Mutating a minibinder against a Crp-family regulator

A tryptophan on a beta strand sits at the heart of this site, between a neighbouring strand and a group of helices. The target is a Crp-family transcription regulator from Cupriavidus, possibly a single domain of it. Every structure and outcome here is computed, and none rests on a binding measurement.

Target sequence: MIYIRGGAADGLYCVLKGAVRLSGTSMRGKEATLDLLEPGQWFGELSMIDGLPRVHDAWAHVASRVVLLRPAHFQSLLQTHPSFARHLLLLQSSRMRALLAGVEAFLVRPGEELFAVRLLDLASHYGTQTNRGVEIDLPLPQDLLSQLVGVSRQRVSQILRLWEQEAIISQHYGHIIVLDLARLKLVAGA

Starting binder: MEEKEVEIVEVSAKRLELVARFFEVDARYYAGEGDASDLKKMFQIFLKFFDDDDDDDDDDRRRRRR

Structure prediction before any mutation:
């Protein structure tokens, strides 16, 4: 164990060898890996910057070696290297961007499932079997789909593009043809 | 989950400039001002100063957390 959630900040760390897990604990006590750090990556900066307790556990995934920059030396760098504070901001910005990308990916998954459910329902009520698949005999403009699914118009376009690339659907003069009903059902039932 | 051994190497005062330089290269890479080869080269230099037990403050190397 390198440090624990709620512990006082003892410094800034960098992985030299091995791998370090940053983990949280679920309400049922099951550990969840939030990040896996590889050699050359710095960690433990949040508590060093804001003075608040550690936000998660840090422990070795495999036998590891880490470098520790103690608080007095961290403060010395802030005072003697004015660019160090800027570099801390860049690190935080990069990590915030990665976090936001992860949240967006999570949100797209729920919207994709709901879209599949709605499209299957439309195919059931308005679909005509053709030699290529089930053609939905209803114009489905992206504004309408956005309202039916409860996601942005841009998100609808992204999902439709994904499903076309995977040959789950095709689009023909404003109509949707379901090419792979079984695949669409898997998206809906996951 | 089995807990693994961790060796902690503390940064001595003589290594602070090296730390500042590595952090700078790391941050420039994420800002798009450098490339991955610059970061890899800097890490190899950093690793050489800290991976060898004979190159650091001996008192700090003997500490173990667990």
């Amino acid at each position: 164990m390198i440090y624990i959630r709620g512990g006082a900040a003892d410094g800034l760390y960098c992985v030299l060898k091995g791998a370090v897990r940053l983990s949280g604990t679920s309400m049922r006590g099951k550990e969840a890996t939030l990040d896996l750090l590889e050699p050359g990556q710095w960690f433990g900066e949040l508590s060093m910057i804001d003075g608040l307790p550690r936000v998660h556990d840090a422990w070795a995934h495999v036998a590891s070696r880490v470098v520790l920059l103690r608080p007095a030396h961290f403060q010395s760098l802030l005072q003697t290297h004015p660019s160090f504070a800027r570099h801390l901001l860049l690190l935080q910005s990069s990590r915030m961007r990665a976090l936001l990308a992860g949240v967006e990916a999570f949100l797209v998954r729920p919207g994709e499932e709901l879209f599949a459910v709605r499209l299957l329902d439309l195919a059931s009520h308005y679909g005509t079997q053709t030699n290529r698949g089930v053609e939905i005999d209803l114009p489905l403009p992206q504004d309408l789909l956005s309202q039916l699914v409860g996601v942005s118009r841009q998100r609808v376009s992204q999902i439709l593009r994904l499903w076309e690339q995977e040959a789950i659907i095709s689009q023909h003069y404003g109509h949707i043809i379901v090419l792979d009903l079984a695949r669409l059902k898997l998206v809906a039932g996951a | 989950m089995e807990e693994k051994e961790v060796e902690i190497v503390e940064v001595s005062a003589k290594r602070l400039e090296l730390v500042a330089r590595f952090f700078e290269v790391d941050a420039r890479y994420y800002a798009g001002e450098g490339d991955a080869s610059d970061l890899k080269k800097m890490f190899q230099i950093f690793l050489k100063f800290f991976d060898d037990d004979d190159d650091d403050d001996d008192d700090d190397r003997r500490r173990r957390r667990r």

The 66-residue binder pairs its first strand with the target strand running from Ser64 to Leu68. Its first helix crosses target Trp42, and its second lies by target Leu16. Each variant carries mutations in the binder and is compared with the parent, the best design so far.

1. What does A13Q/L47M do? Binder Ala13, in a loop, grazes target His73, and Leu47, in the second helix, rests on target Leu16. Result: The pair is predicted to be tolerated, and the parent stays. Gln13 hydrogen-bonds to His73 while Met47 only brushes Leu16, so the changes may be minor or may cancel.

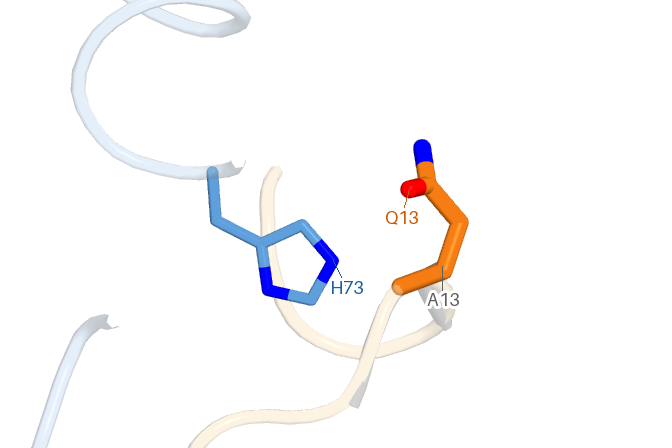
A13Q beside target His73, with the old side chain gray, the new one orange and target residues blue. Only one of the repeated predictions is pictured each time, with dashes for its possible hydrogen bonds; only those that persist from model to model count as bonds in the text.

2. How does V9I/L47E fare? Binder Val9 makes backbone hydrogen bonds to target Val66 and Leu68 and leans on target Arg65; Leu47 meets target Leu16. Result: It ranks about level and is not kept. Ile9, also beta-branched and suited to a strand, preserves those contacts. Glu47 barely reaches target Leu16 and Lys17, suggesting that the leucine contributes little.

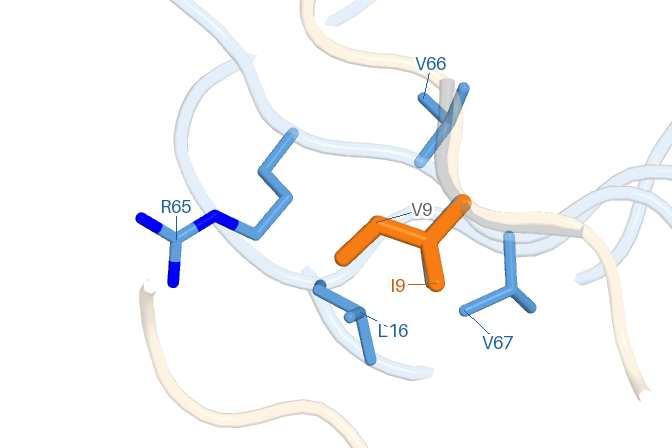
V9I with target Leu16, Arg65, Val66 and Val67.

3. What follows from L47N/D51E? Binder Leu47 touches target Leu16, and Asp51, in a loop, forms a salt bridge with target Arg65. Result: The predicted effect is neutral, leaving the parent in place. Asn47 still meets Leu16, but Glu51 only skims the arginine, so this salt bridge appears dispensable.

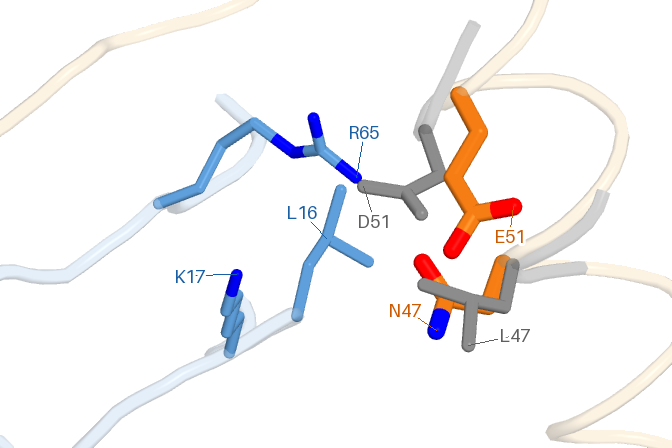
L47N/D51E with target Leu16, Lys17 and Arg65.

4. What is the effect of E10I/L39F? Binder Glu10, on the first strand, lies against target Leu68 and forms a salt bridge with target Arg70. Leu39, in the second helix, has no lasting target contact. Result: This is a predicted gain, and it becomes the parent. Ile10 rests on Arg70, Phe39 grazes target Gly40, and binder Tyr30 gains a hydrogen bond to target Glu38. Isoleucine's preference for strands may outweigh the lost charge pair, though neither mutation is tested alone.

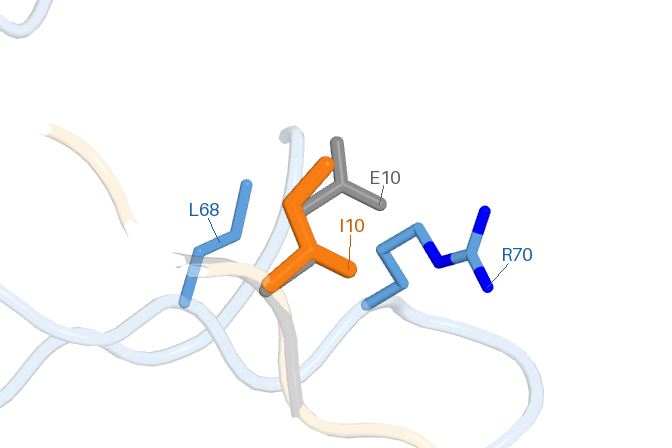
E10I with target Leu68 and Arg70.

5. Where does E5I/A20P rank? Binder Glu5, just before the first strand, bonds through its backbone to target Ser64. Ala20, in the first helix, sits against target His81. Result: It ranks far worse and is discarded. Ile5 keeps the backbone bond, and Pro20 touches target Leu77 and His81. Proline lacks the amide hydrogen that a helix needs, making it the likelier cause.

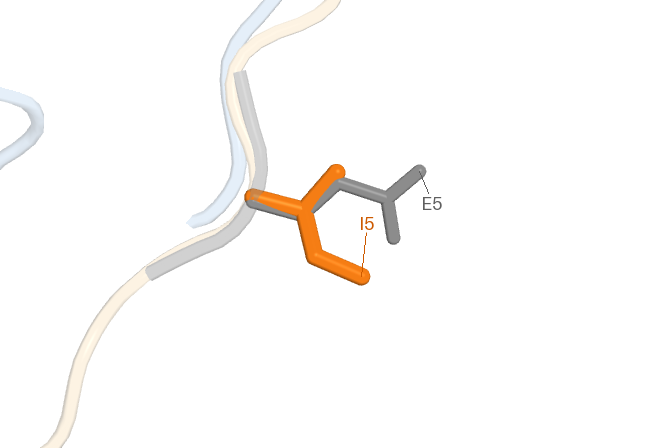
E5I, with no target residue near enough to be drawn.

6. What happens with E7A/A20G? Binder Glu7 pairs its backbone with target Ser64 and Val66 and forms a salt bridge with target Arg65; Ala20 meets target His81. Result: A large predicted loss rules it out. Ala7 keeps the strand pairing without the salt bridge, and Gly20 only skims target Leu77, His81 and Ser83. Glycine, like proline, favors helices poorly, so either mutation could be responsible.

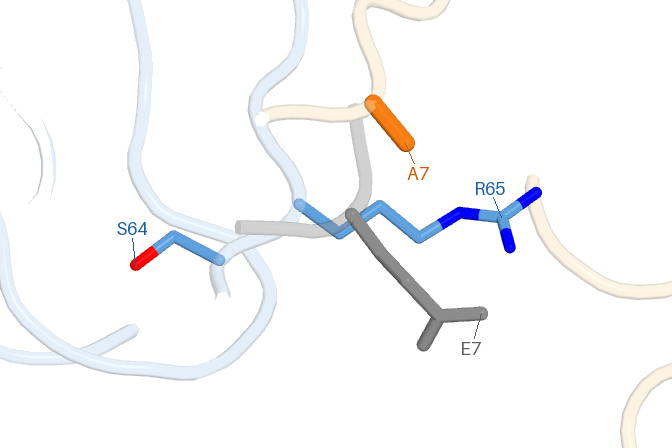
E7A with target Ser64 and Arg65, the old binder laid onto the new pose.

7. How does A13E/R28L compare? Binder Ala13 lightly touches target His73, and Arg28, in the first helix, lies on target His87. Result: The ranking hardly moves, and the parent is retained. Glu13 remains marginal, while Leu28 meets target Leu90 instead, perhaps trading one peripheral contact for another.

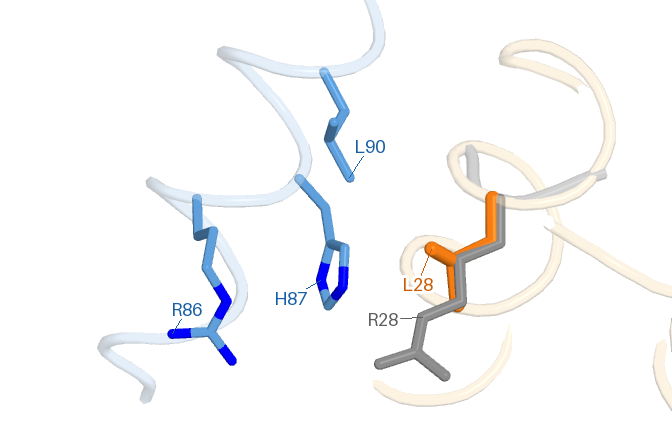
R28L with target Arg86, His87 and Leu90.

8. What comes of A31F/L47Y? Binder Ala31, late in the first helix, touches target Leu90, and Leu47 touches target Leu16. Result: The pair is predicted to be severely damaging and is dropped. Phe31 still meets Leu90, and Tyr47 reaches target Leu16 and Lys17, but binder Asp26 leaves target Trp42 and Tyr30 loses its bond to target Glu38. One or both rings may be bulky enough to shift the first helix.

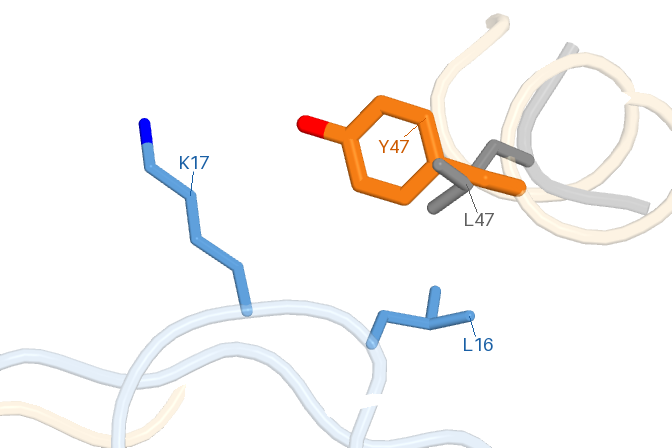
L47Y with target Leu16 and Lys17.

9. What does E24K/F50I bring? Binder Glu24, in the first helix, rests on target His87, and Phe50, in the second, rests on target Val67. Result: The variant is predicted to be advantageous and takes over as parent. Lys24 stays on His87, Ile50 meets target Leu16 instead, and binder Val19 gains contact with target Leu77. The smaller residue at 50 may let the helices settle, or lysine may suit this acidic binder; their contributions cannot be separated.

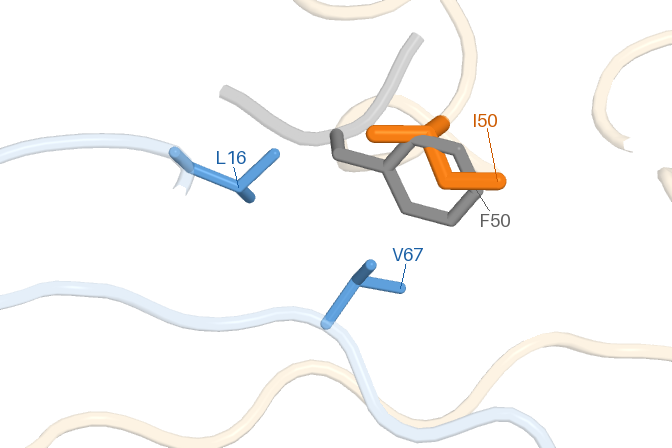
F50I with target Leu16 and Val67.

10. How does F23Y/R65F perform? Binder Phe23, in the first helix, nestles among target Trp42, Phe84, His87, Leu88 and Leu91. The binder's own Arg65, on its second strand, bonds to the backbone of target Ile2 and pairs with target Asp10. Result: Together they are predicted to be tolerated, and the parent stands. Tyr23 keeps the pocket contacts except Leu91, while Phe65 makes no stable contact. The pocket seems to accept a similar ring, and the tail's polar contacts look expendable.

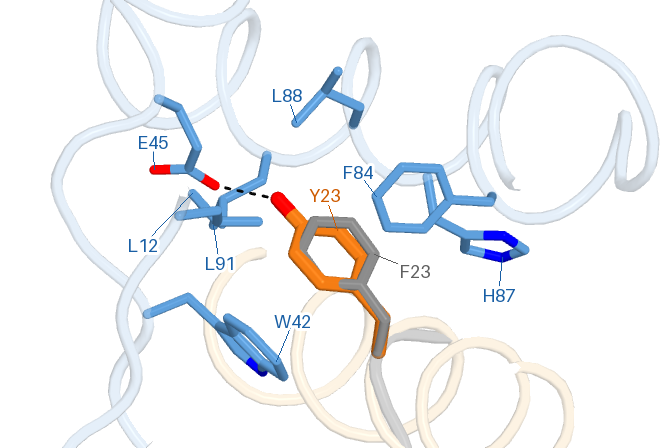
F23Y with target Leu12, Trp42, Glu45, Phe84, His87, Leu88 and Leu91.

11. What does V11A/F43L change? Binder Val11, just past the first strand, touches target Leu68 and Leu69 and makes backbone hydrogen bonds to Leu68 and His73. Phe43, in the second helix, covers target Leu16, Pro39 and Gly40. Result: The predicted effect is strongly negative, so neither is kept. Ala11 retains the bonds but loses its packing against Leu68, and Leu43 only grazes Pro39 and Gly40. Both smaller side chains probably leave nonpolar surface uncovered.

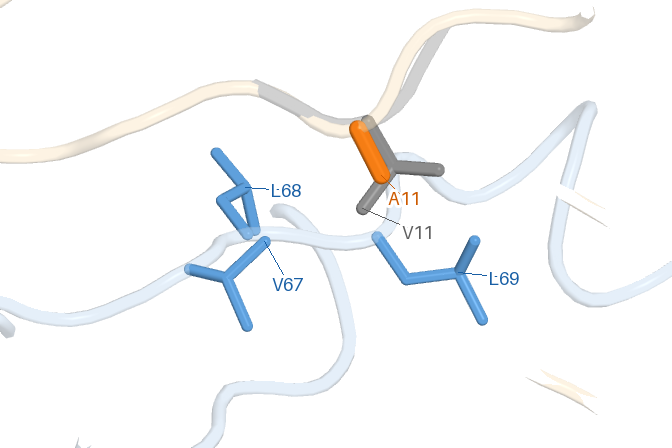
V11A with target Val67, Leu68 and Leu69.

12. How does E7L/F46L turn out? Binder Glu7 holds its salt bridge to target Arg65, and Phe46, in the second helix, spans target Leu16, Trp42 and Val67. Result: It ranks much worse than the parent, which stays. Leu7 keeps the strand pairing but cannot pair with a charge, and Leu46 barely reaches Leu16. Losing the salt bridge, the broad aromatic contact or both could explain this.

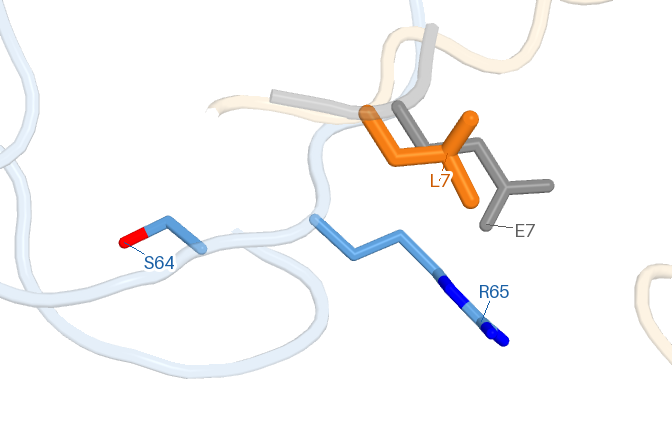
E7L with target Ser64 and Arg65.

13. What about I8M/A27L? Binder Ile8, on the first strand, lies over target Val66 and Leu68, and Ala27, in the first helix, sits against target His87. Result: The predicted loss is large, and the variant is set aside. Met8 touches target Ile2, Tyr13 and Val66 but leaves Leu68, and Leu27 adds target Leu91. Binder Arg28, Ala31 and Glu33 lose their contacts with the target helix, hinting that leucine wedges the helices apart; methionine may also suit the strand less well.

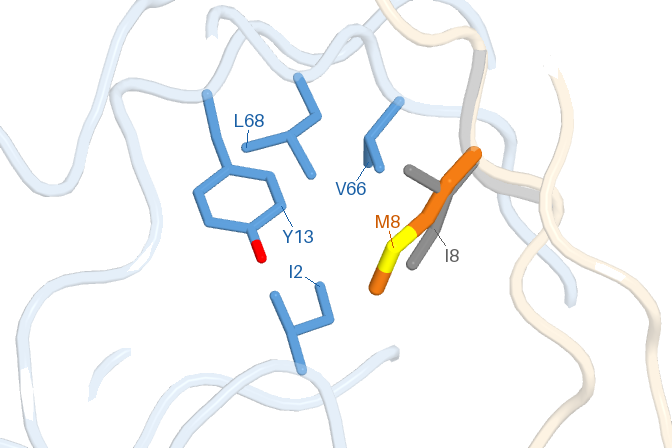
I8M with target Ile2, Tyr13, Val66 and Leu68.

14. What is predicted for F22Q/A36K? Binder Phe22, in the first helix, lies across target Gly40 and Trp42, while Ala36, in the second, has no regular partner. Result: The effect is sharply negative, and the parent is unchanged. Gln22 only brushes Trp42, and Lys36 grazes target Ser124. Glycine leaves a flat surface that a ring can cover, so losing the phenylalanine is the more plausible cause.

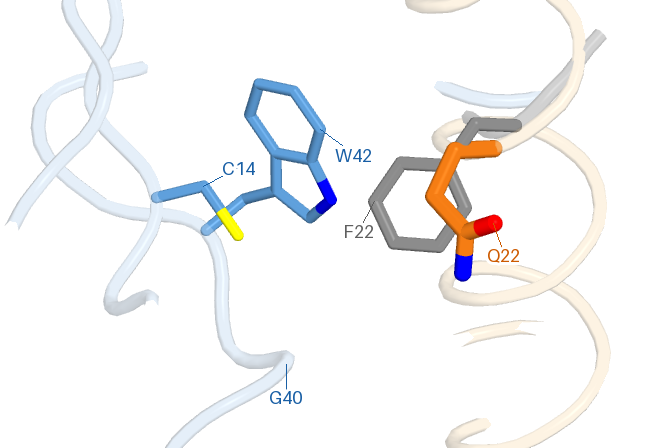
F22Q with target Cys14, Gly40 and Trp42.

15. Where does E7M/F22L land? Binder Glu7 pairs with target Arg65, and Phe22 covers target Gly40 and Trp42. Result: It is predicted to be very damaging and is not adopted. Met7 loses the salt bridge, although binder Asp54 forms one with the same arginine, and Leu22 scarcely touches Trp42. Nonpolar character alone may be insufficient at 22, but the mutation at 7 clouds that reading.

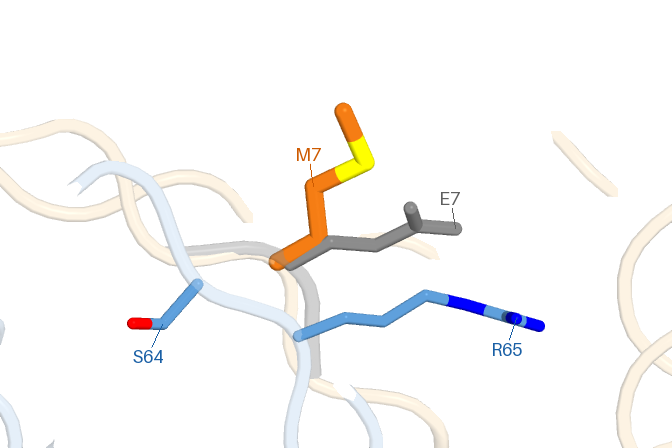
E7M with target Ser64 and Arg65.

16. What does F23L/D51F yield? Binder Phe23 occupies the pocket between target Trp42 and the helix bearing His87, and Asp51 pairs with target Arg65. Result: The variant falls far below the parent and is rejected. Leu23 loses target Leu91, and Phe51 rests on the arginine without a salt bridge. Tolerated variants lose those same interactions, so the contacts alone do not explain the drop. The pocket may need a ring, or position 51 a polar residue.

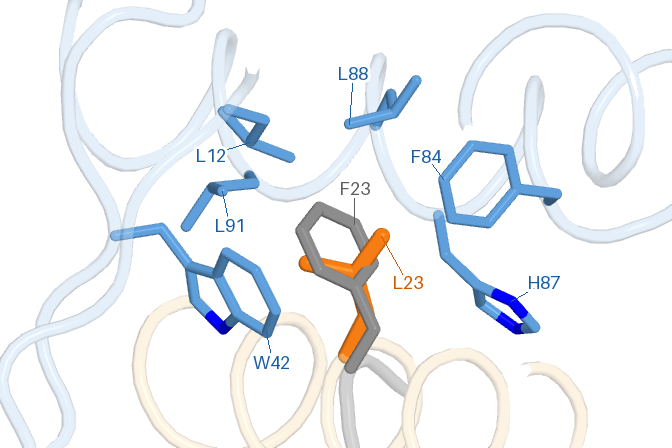
F23L with target Leu12, Trp42, Phe84, His87, Leu88 and Leu91.

17. How does R28F/A31Y rank? Binder Arg28 touches target His87, and Ala31 touches target Leu90. Result: It ranks worse, so the parent remains. Phe28 meets His87 and Leu90, while Tyr31 reaches target Leu90, Leu91 and Ser94 and hydrogen-bonds to Arg95. The added contacts bring no predicted benefit; as with A31F, a ring at 31 may crowd the helices.

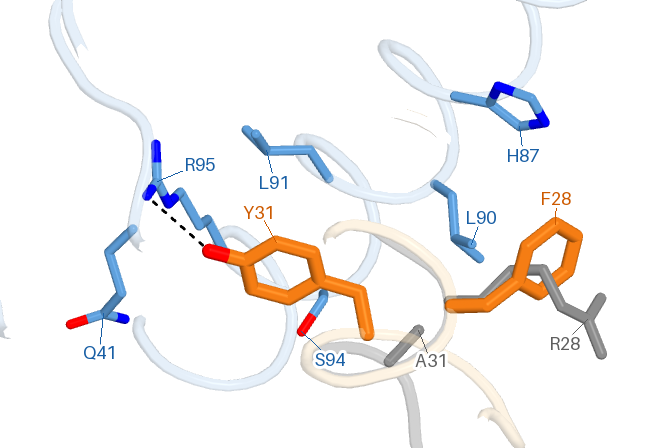
R28F/A31Y with target Gln41, His87, Leu90, Leu91, Ser94 and Arg95.

18. What results from V9F/F22W? Binder Val9 pairs with the target strand and touches its Val67; Phe22 lies on target Gly40 and Trp42. Result: A heavy predicted loss leaves the parent in place. Both new residues keep these contacts, and Phe9 adds target Arg65, but binder Val19, Arg28 and Glu33 lose their hold on the target helices. Extra bulk at either position may displace the first helix.

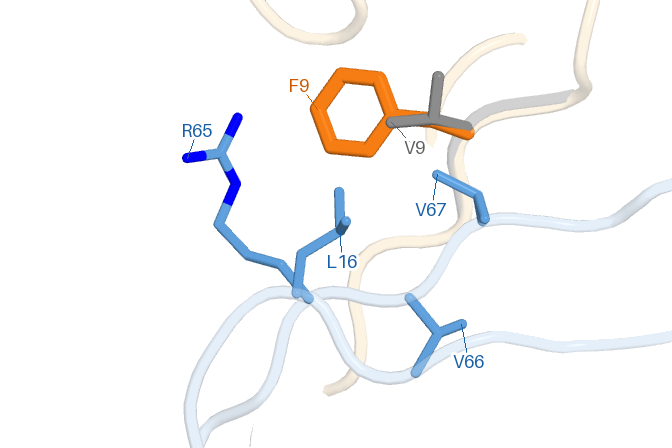
V9F with target Leu16, Arg65, Val66 and Val67.

The best design is variant 9, carrying E10I/E24K/L39F/F50I. It ranks far better than the start, and its interface is predicted with confidence.

Final binder: MEEKEVEIVIVSAKRLELVARFFKVDARYYAGEGDASDFKKMFQIFLKFIDDDDDDDDDDRRRRRR

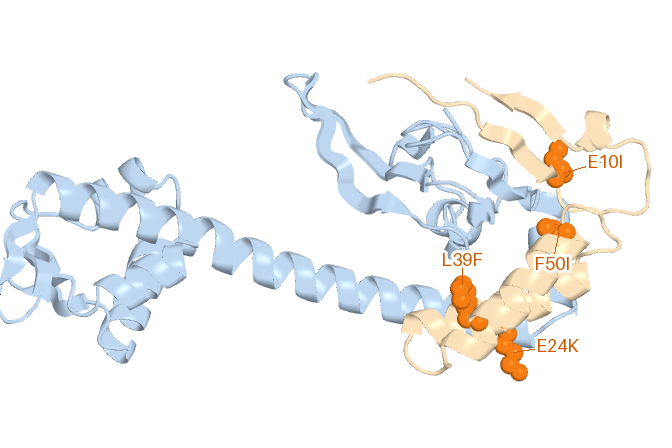
The final complex, with the target pale blue, the binder pale orange and side chains that differ from the start as orange spheres.

What does this target want? Because the mutations come in pairs, preferences at single positions are inferences. The predictions favor a binder strand paired with target Ser64 to Leu68, with beta-branched nonpolar residues at binder positions 8 to 11 and Glu7 facing target Arg65. Around target Trp42, Gly40 and Leu16, they favor phenylalanine at binder positions 22, 43 and 46, plus phenylalanine or tyrosine at 23, in the pocket lined by target Phe84, His87 and Leu88.

Where the first helix meets target His81, His87 and Leu90, they favor alanine at binder positions 20, 27 and 31. Lys24, Phe39 and Ile50 accompany predicted gains, while binder positions 13, 47 and 65 accept some variety. The predictions argue against proline or glycine at 20, added bulk at 9 beyond isoleucine or at 22, 27 and 31, and replacing the central aromatic rings with smaller side chains.